Interviewer: The target is the ribosomal processing cysteine protease Prp from Clostridia, with this sequence: MTRITLFRSRSHAIGFEAEGHTGYAEEGSDIVCAAISALTQGAVIGLKEVIGLEIALDISDGYMYCMLPKKISAAQQHDAELILNTMAASIASLAETNGDYIKLTDREV

The starting binder is a nanobody, numbered sequentially along its chain: QVQLQESGGGLVQAGGSLRLSCAASGNTEILGYLGWYRQAPGKEREFVAAIFRRGSANYADSVKGRFTISRDNAKNTVYLQMNSLKPEDTAVYYCASYNDDYWGQGTQVTVSS

Where do they meet?

Designer: Mostly on the target's strands. The binder's CDR1 lies against target Phe7, Met67 and Arg107, its CDR2 covers the stretch from Ala56 to Asp58 along with Tyr63 and Tyr65, and its CDR3 reaches the loops carrying Glu54 and Lys70. Every structure and outcome here is computed, not measured.

Interviewer: Take the binder's CDR2 first. What does F52Y do?

Designer: It underperforms in silico by a wide margin. In the parent sequence, Phe52 rests on target Ala56, Leu57, Asp58 and Tyr65, whereas the variant has no reliable predicted placement. Tyrosine adds only a hydroxyl, so the ring may sit where a polar tip finds neither room nor a partner.

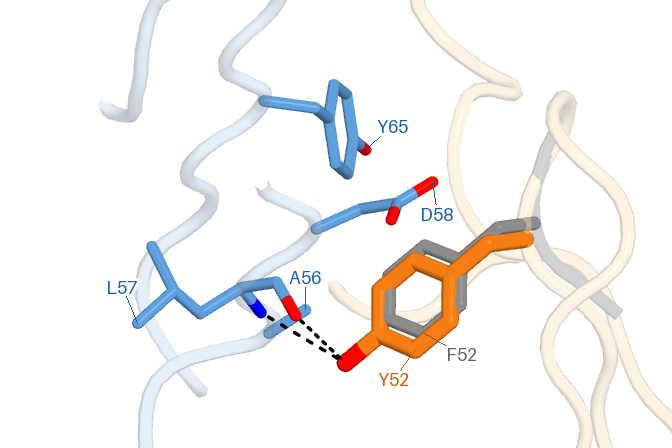
F52Y beside target Ala56, Leu57, Asp58 and Tyr65, with the old side chain gray, the new one orange and target residues blue. Only one of the repeated predictions is pictured each time, with dashes for its possible hydrogen bonds; some don't hold up in repeat predictions, and the text doesn't count them.

Interviewer: And S56N, in the same loop?

Designer: That variant is about level with the parent sequence, which stays. Binder Ser56 only grazes target Asp58, while the longer asparagine hydrogen-bonds to it. An exposed hydrogen bond competes with water, which could be why it brings no clear gain.

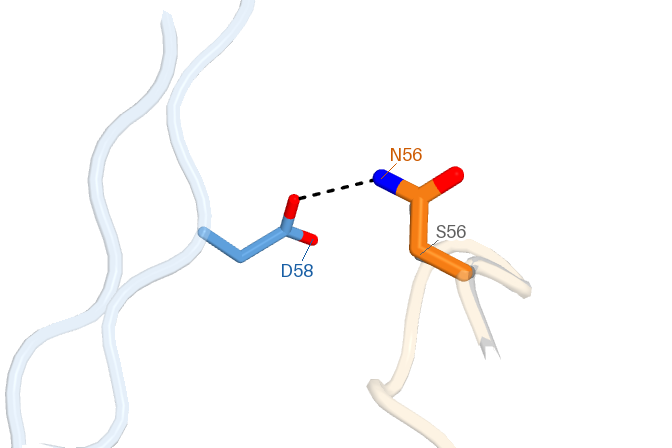
S56N with target Asp58.

Interviewer: How does R54S fare?

Designer: It underperforms in silico. Binder Arg54 lies against target Tyr63, and serine exchanges that contact for a hydrogen bond to Asp58. Elsewhere, binder Tyr33 picks up target Tyr65 and binder Tyr98 picks up Met67, but these apparently don't make up for losing a long side chain on an aromatic ring.

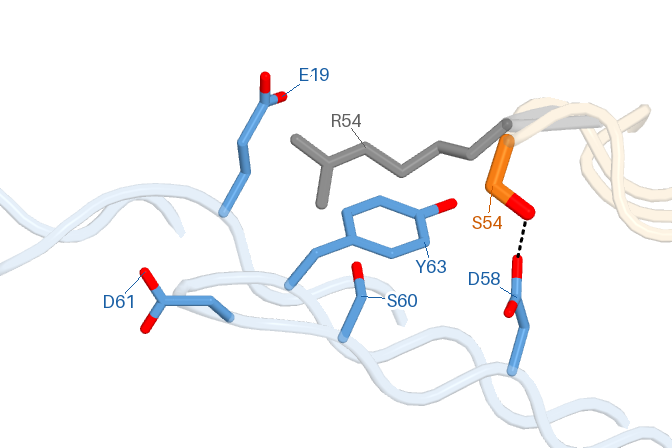
R54S among target Glu19, Asp58, Ser60, Asp61 and Tyr63.

Interviewer: What about D100W, in CDR3?

Designer: The variant underperforms heavily in silico. Binder Asp100 sits against target Lys70, and with tryptophan the predicted arrangement becomes uncertain. The large indole may be hard to accommodate, and the replacement also removes a negative charge beside a lysine.

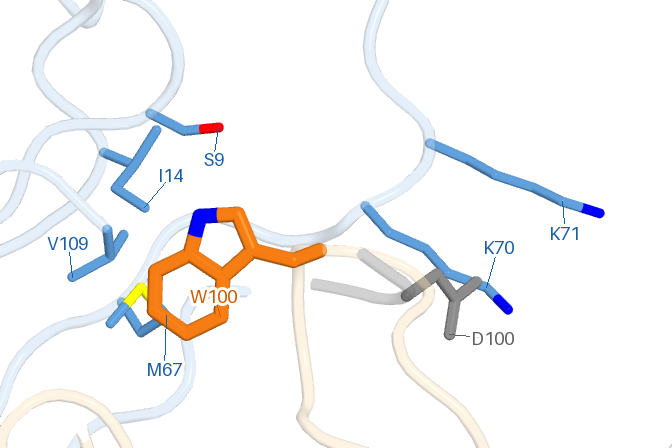
D100W near target Ser9, Ile14, Met67, Lys70, Lys71 and Val109.

Interviewer: Over in CDR1, what comes of E29F?

Designer: In silico it underperforms severely. Binder Glu29 contacts target Phe7 and forms a salt bridge with Arg107, while the variant yields no trustworthy complex. Phenylalanine has no polar group to offer the arginine, which may be part of the cost.

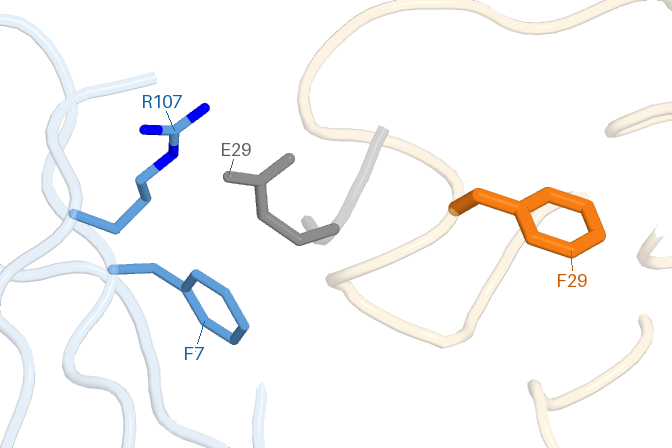
E29F, laid onto the earlier design's pose, with target Phe7 and Arg107.

Interviewer: What happens with Y98A?

Designer: This one underperforms greatly in silico. Binder Tyr98 in CDR3 hydrogen-bonds to the backbone of target Glu54 and nestles against Ile55, Ala56, Leu68 and Pro69. With alanine, no dependable binding mode emerges. A methyl group can supply neither that bond nor that breadth of contact, so the tyrosine looks like an anchor.

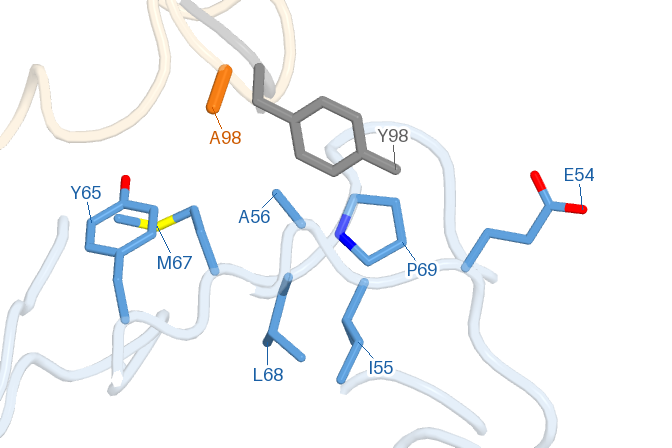
Y98A with target Glu54, Ile55, Ala56, Tyr65, Met67, Leu68 and Pro69.

Interviewer: Back at binder position 56, how does S56G compare?

Designer: It underperforms sharply in silico. Serine merely brushes target Asp58, yet with glycine the nanobody can't be placed with confidence. So faint a contact doesn't explain the drop. Since asparagine is tolerated, glycine's extra backbone freedom may be unsettling CDR2.

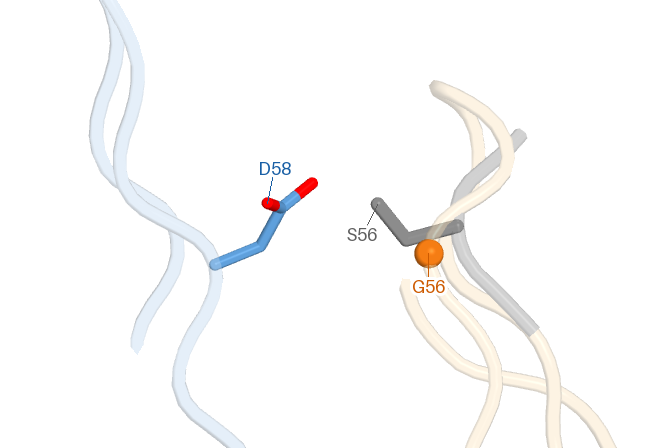
S56G with target Asp58.

Interviewer: And I30L, which swaps one isomer for another?

Designer: The result is a variant that underperforms in silico. Binder Ile30 in CDR1 touches target Phe7, Met67 and Val109, with a backbone hydrogen bond to Tyr65. Leucine keeps only Phe7 and Val109, and binder Tyr98 loses target Ile55. Both side chains are hydrophobic, so the position of the branch probably matters.

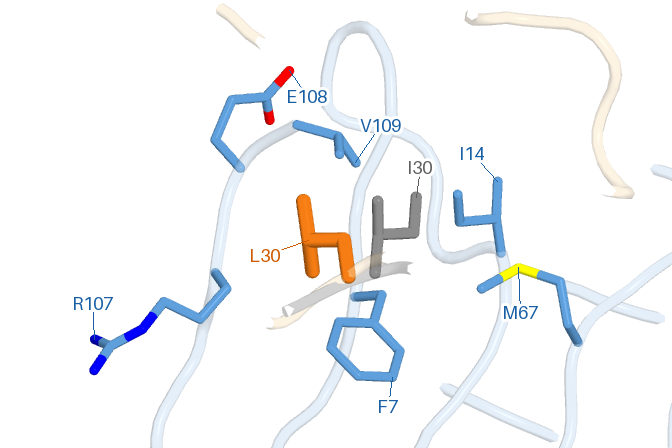
I30L near target Phe7, Ile14, Met67, Arg107, Glu108 and Val109.

Interviewer: What does E29A give?

Designer: It underperforms in silico, though less than E29F does. Binder Glu29's salt bridge to target Arg107 disappears, and alanine only skims Phe7, Glu17 and Arg107. Both replacements leave that arginine without a polar partner at this position, a plausible shared cause.

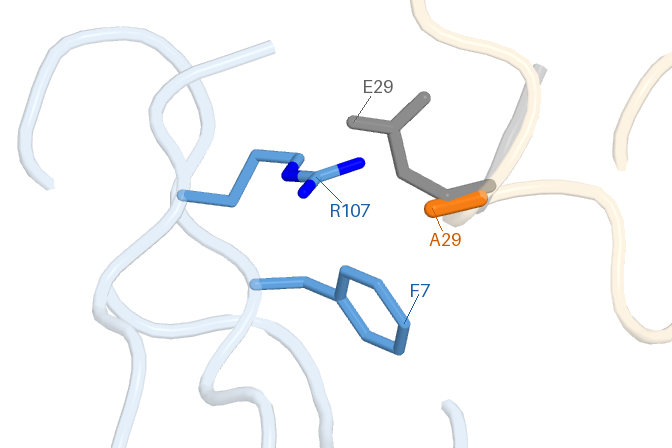
E29A with target Phe7 and Arg107.

Interviewer: How about N27Y, also in CDR1?

Designer: Against the parent sequence, it underperforms in silico. Binder Asn27 makes glancing contact with target Glu108 and Val109, and tyrosine makes equally light contact with Arg107, so the ring finds no real seat. Binder Tyr98 also trades target Ile55 for Met67. These small shifts offer no clear cause.

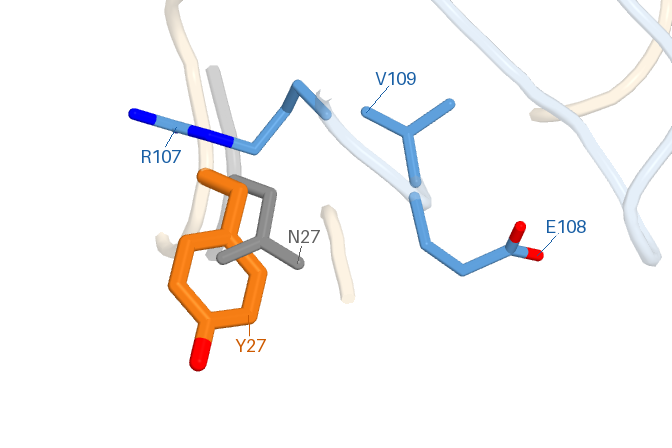
N27Y beside target Arg107, Glu108 and Val109.

Interviewer: Returning to CDR2, what is the outcome of R54M?

Designer: It underperforms drastically in silico. Binder Arg54 leans on target Tyr63, and the methionine variant settles into no convincing position. Methionine keeps much of the length but, like serine, lacks the charge. I infer that a positive group suits this acidic part of the target, though that doesn't explain why serine loses less.

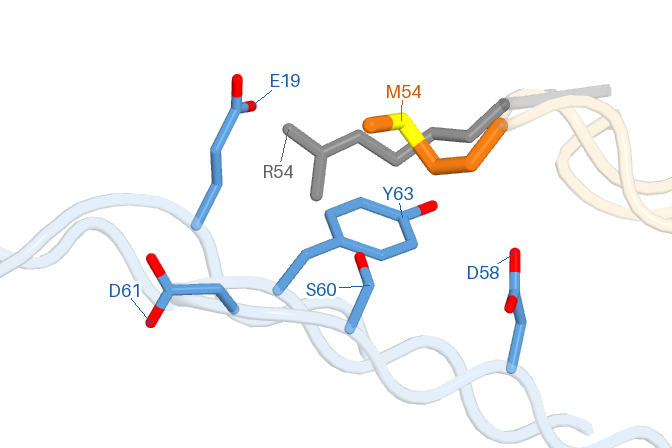
R54M among target Glu19, Asp58, Ser60, Asp61 and Tyr63.

Interviewer: And F52K?

Designer: By a large margin, it underperforms in silico. Binder Phe52 covers target Ala56, Leu57, Asp58 and Tyr65, but with lysine the predicted complex is unreliable, despite the aspartate nearby. Taken with F52Y, this suggests a preference for a flat, wholly nonpolar side chain.

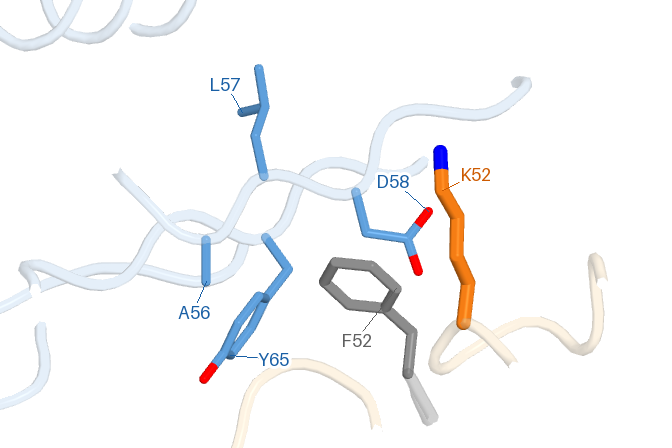
F52K beside target Ala56, Leu57, Asp58 and Tyr65.

Interviewer: What does N58K do, further along CDR2?

Designer: It outperforms in silico and becomes the parent sequence. Neither asparagine nor lysine at binder position 58 keeps any lasting contact with the target, although binder Tyr98 gains target Met67. That contact also appears in variants that underperform, so it is no sufficient explanation. Long-range attraction to the target's acidic residues is one possibility.

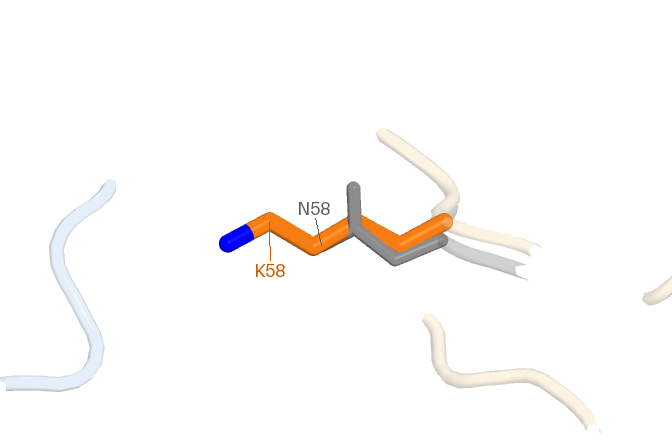
N58K, with no target residue close enough to be drawn.

Interviewer: On that background, how does Y33L fare?

Designer: The variant underperforms badly in silico. In this parent sequence, binder Tyr33 in CDR1 presses on target Ala56 and Tyr65, and with leucine the docking is in doubt. Leucine is hydrophobic too, but probably lacks the reach and flat face to cover both residues.

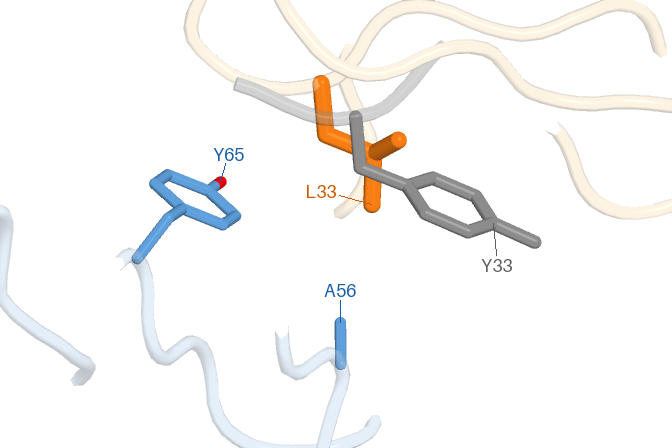
Y33L with target Ala56 and Tyr65.

Interviewer: What comes of D100P?

Designer: It outperforms in silico, so the parent sequence now carries both N58K and D100P. Binder Asp100 by this stage hardly meets target Lys70. Proline instead sits on Val109, and binder Asn99 takes up contact with Lys70. There are losses too: binder Ile30 gives up target Met67 and its backbone bond to Tyr65, and binder Tyr98 gives up Ile55. Proline's compact ring may fit where tryptophan is too bulky, and may also stiffen CDR3.

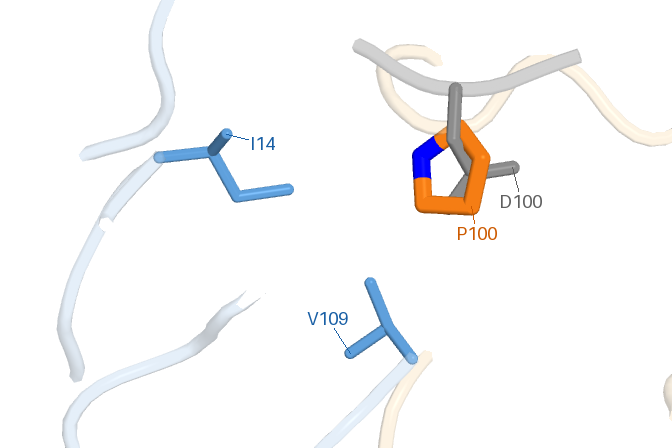
D100P near target Ile14 and Val109.

Interviewer: And E29Y?

Designer: This variant outperforms the parent sequence in silico, and the replacement is kept. Here binder Glu29 contacts only target Arg107, with which it forms a salt bridge. Tyrosine hydrogen-bonds to that arginine while lying against it, Thr5 and Phe7. It seems to combine broad packing with the polar interaction that phenylalanine and alanine can't provide. Those two are judged on the starting sequence, however, so the hydroxyl's role isn't isolated.

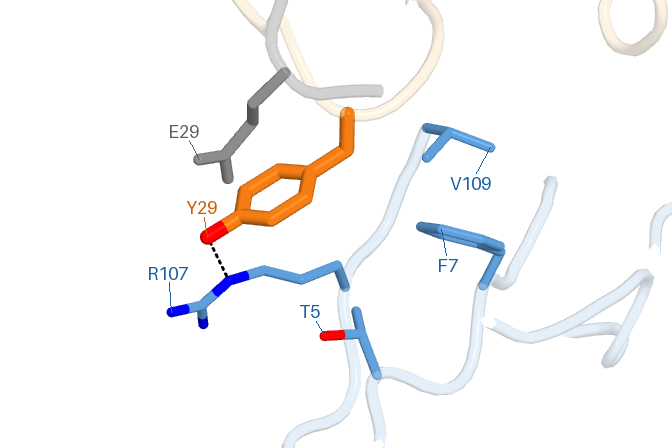
E29Y with target Thr5, Phe7, Arg107 and Val109.

Interviewer: Which design comes out best overall?

Designer: The one combining E29Y, N58K and D100P. It far outperforms the start in silico, and its interface is predicted with confidence. Its sequence is: QVQLQESGGGLVQAGGSLRLSCAASGNTYILGYLGWYRQAPGKEREFVAAIFRRGSAKYADSVKGRFTISRDNAKNTVYLQMNSLKPEDTAVYYCASYNPDYWGQGTQVTVSS

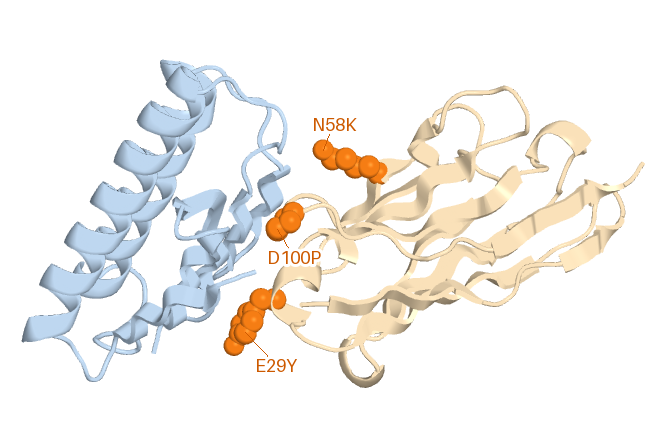
The whole final complex, with the target pale blue, the binder pale orange and side chains that differ from the start as orange spheres.

Interviewer: So what does this target want from a binder?

Designer: The predictions favor aromatic side chains around target Ala56: binder Phe52 and Tyr33, which also cover Tyr65, and binder Tyr98, which bonds to the Glu54 backbone. At binder position 29 they favor a side chain with a polar group for target Arg107, with tyrosine also covering Thr5 and Phe7. Target Val109 is met by the compact, nonpolar Ile30 and Pro100 of the binder.

Charges match around this core. In the final model, binder Arg53, Arg54 and Asp101 form salt bridges with target Glu17, Glu19 and Lys70 respectively, though of these only Arg54 is probed by replacement. Lysine is favored at binder position 58 without steady contact.

In the binder, the predictions argue against a hydroxyl or charge at 52, smaller nonaromatic residues at 33 and 98, and phenylalanine or alanine at 29. They also disfavor losing the arginine at 54, as well as leucine at 30, glycine at 56, and bulky rings at 27 and 100.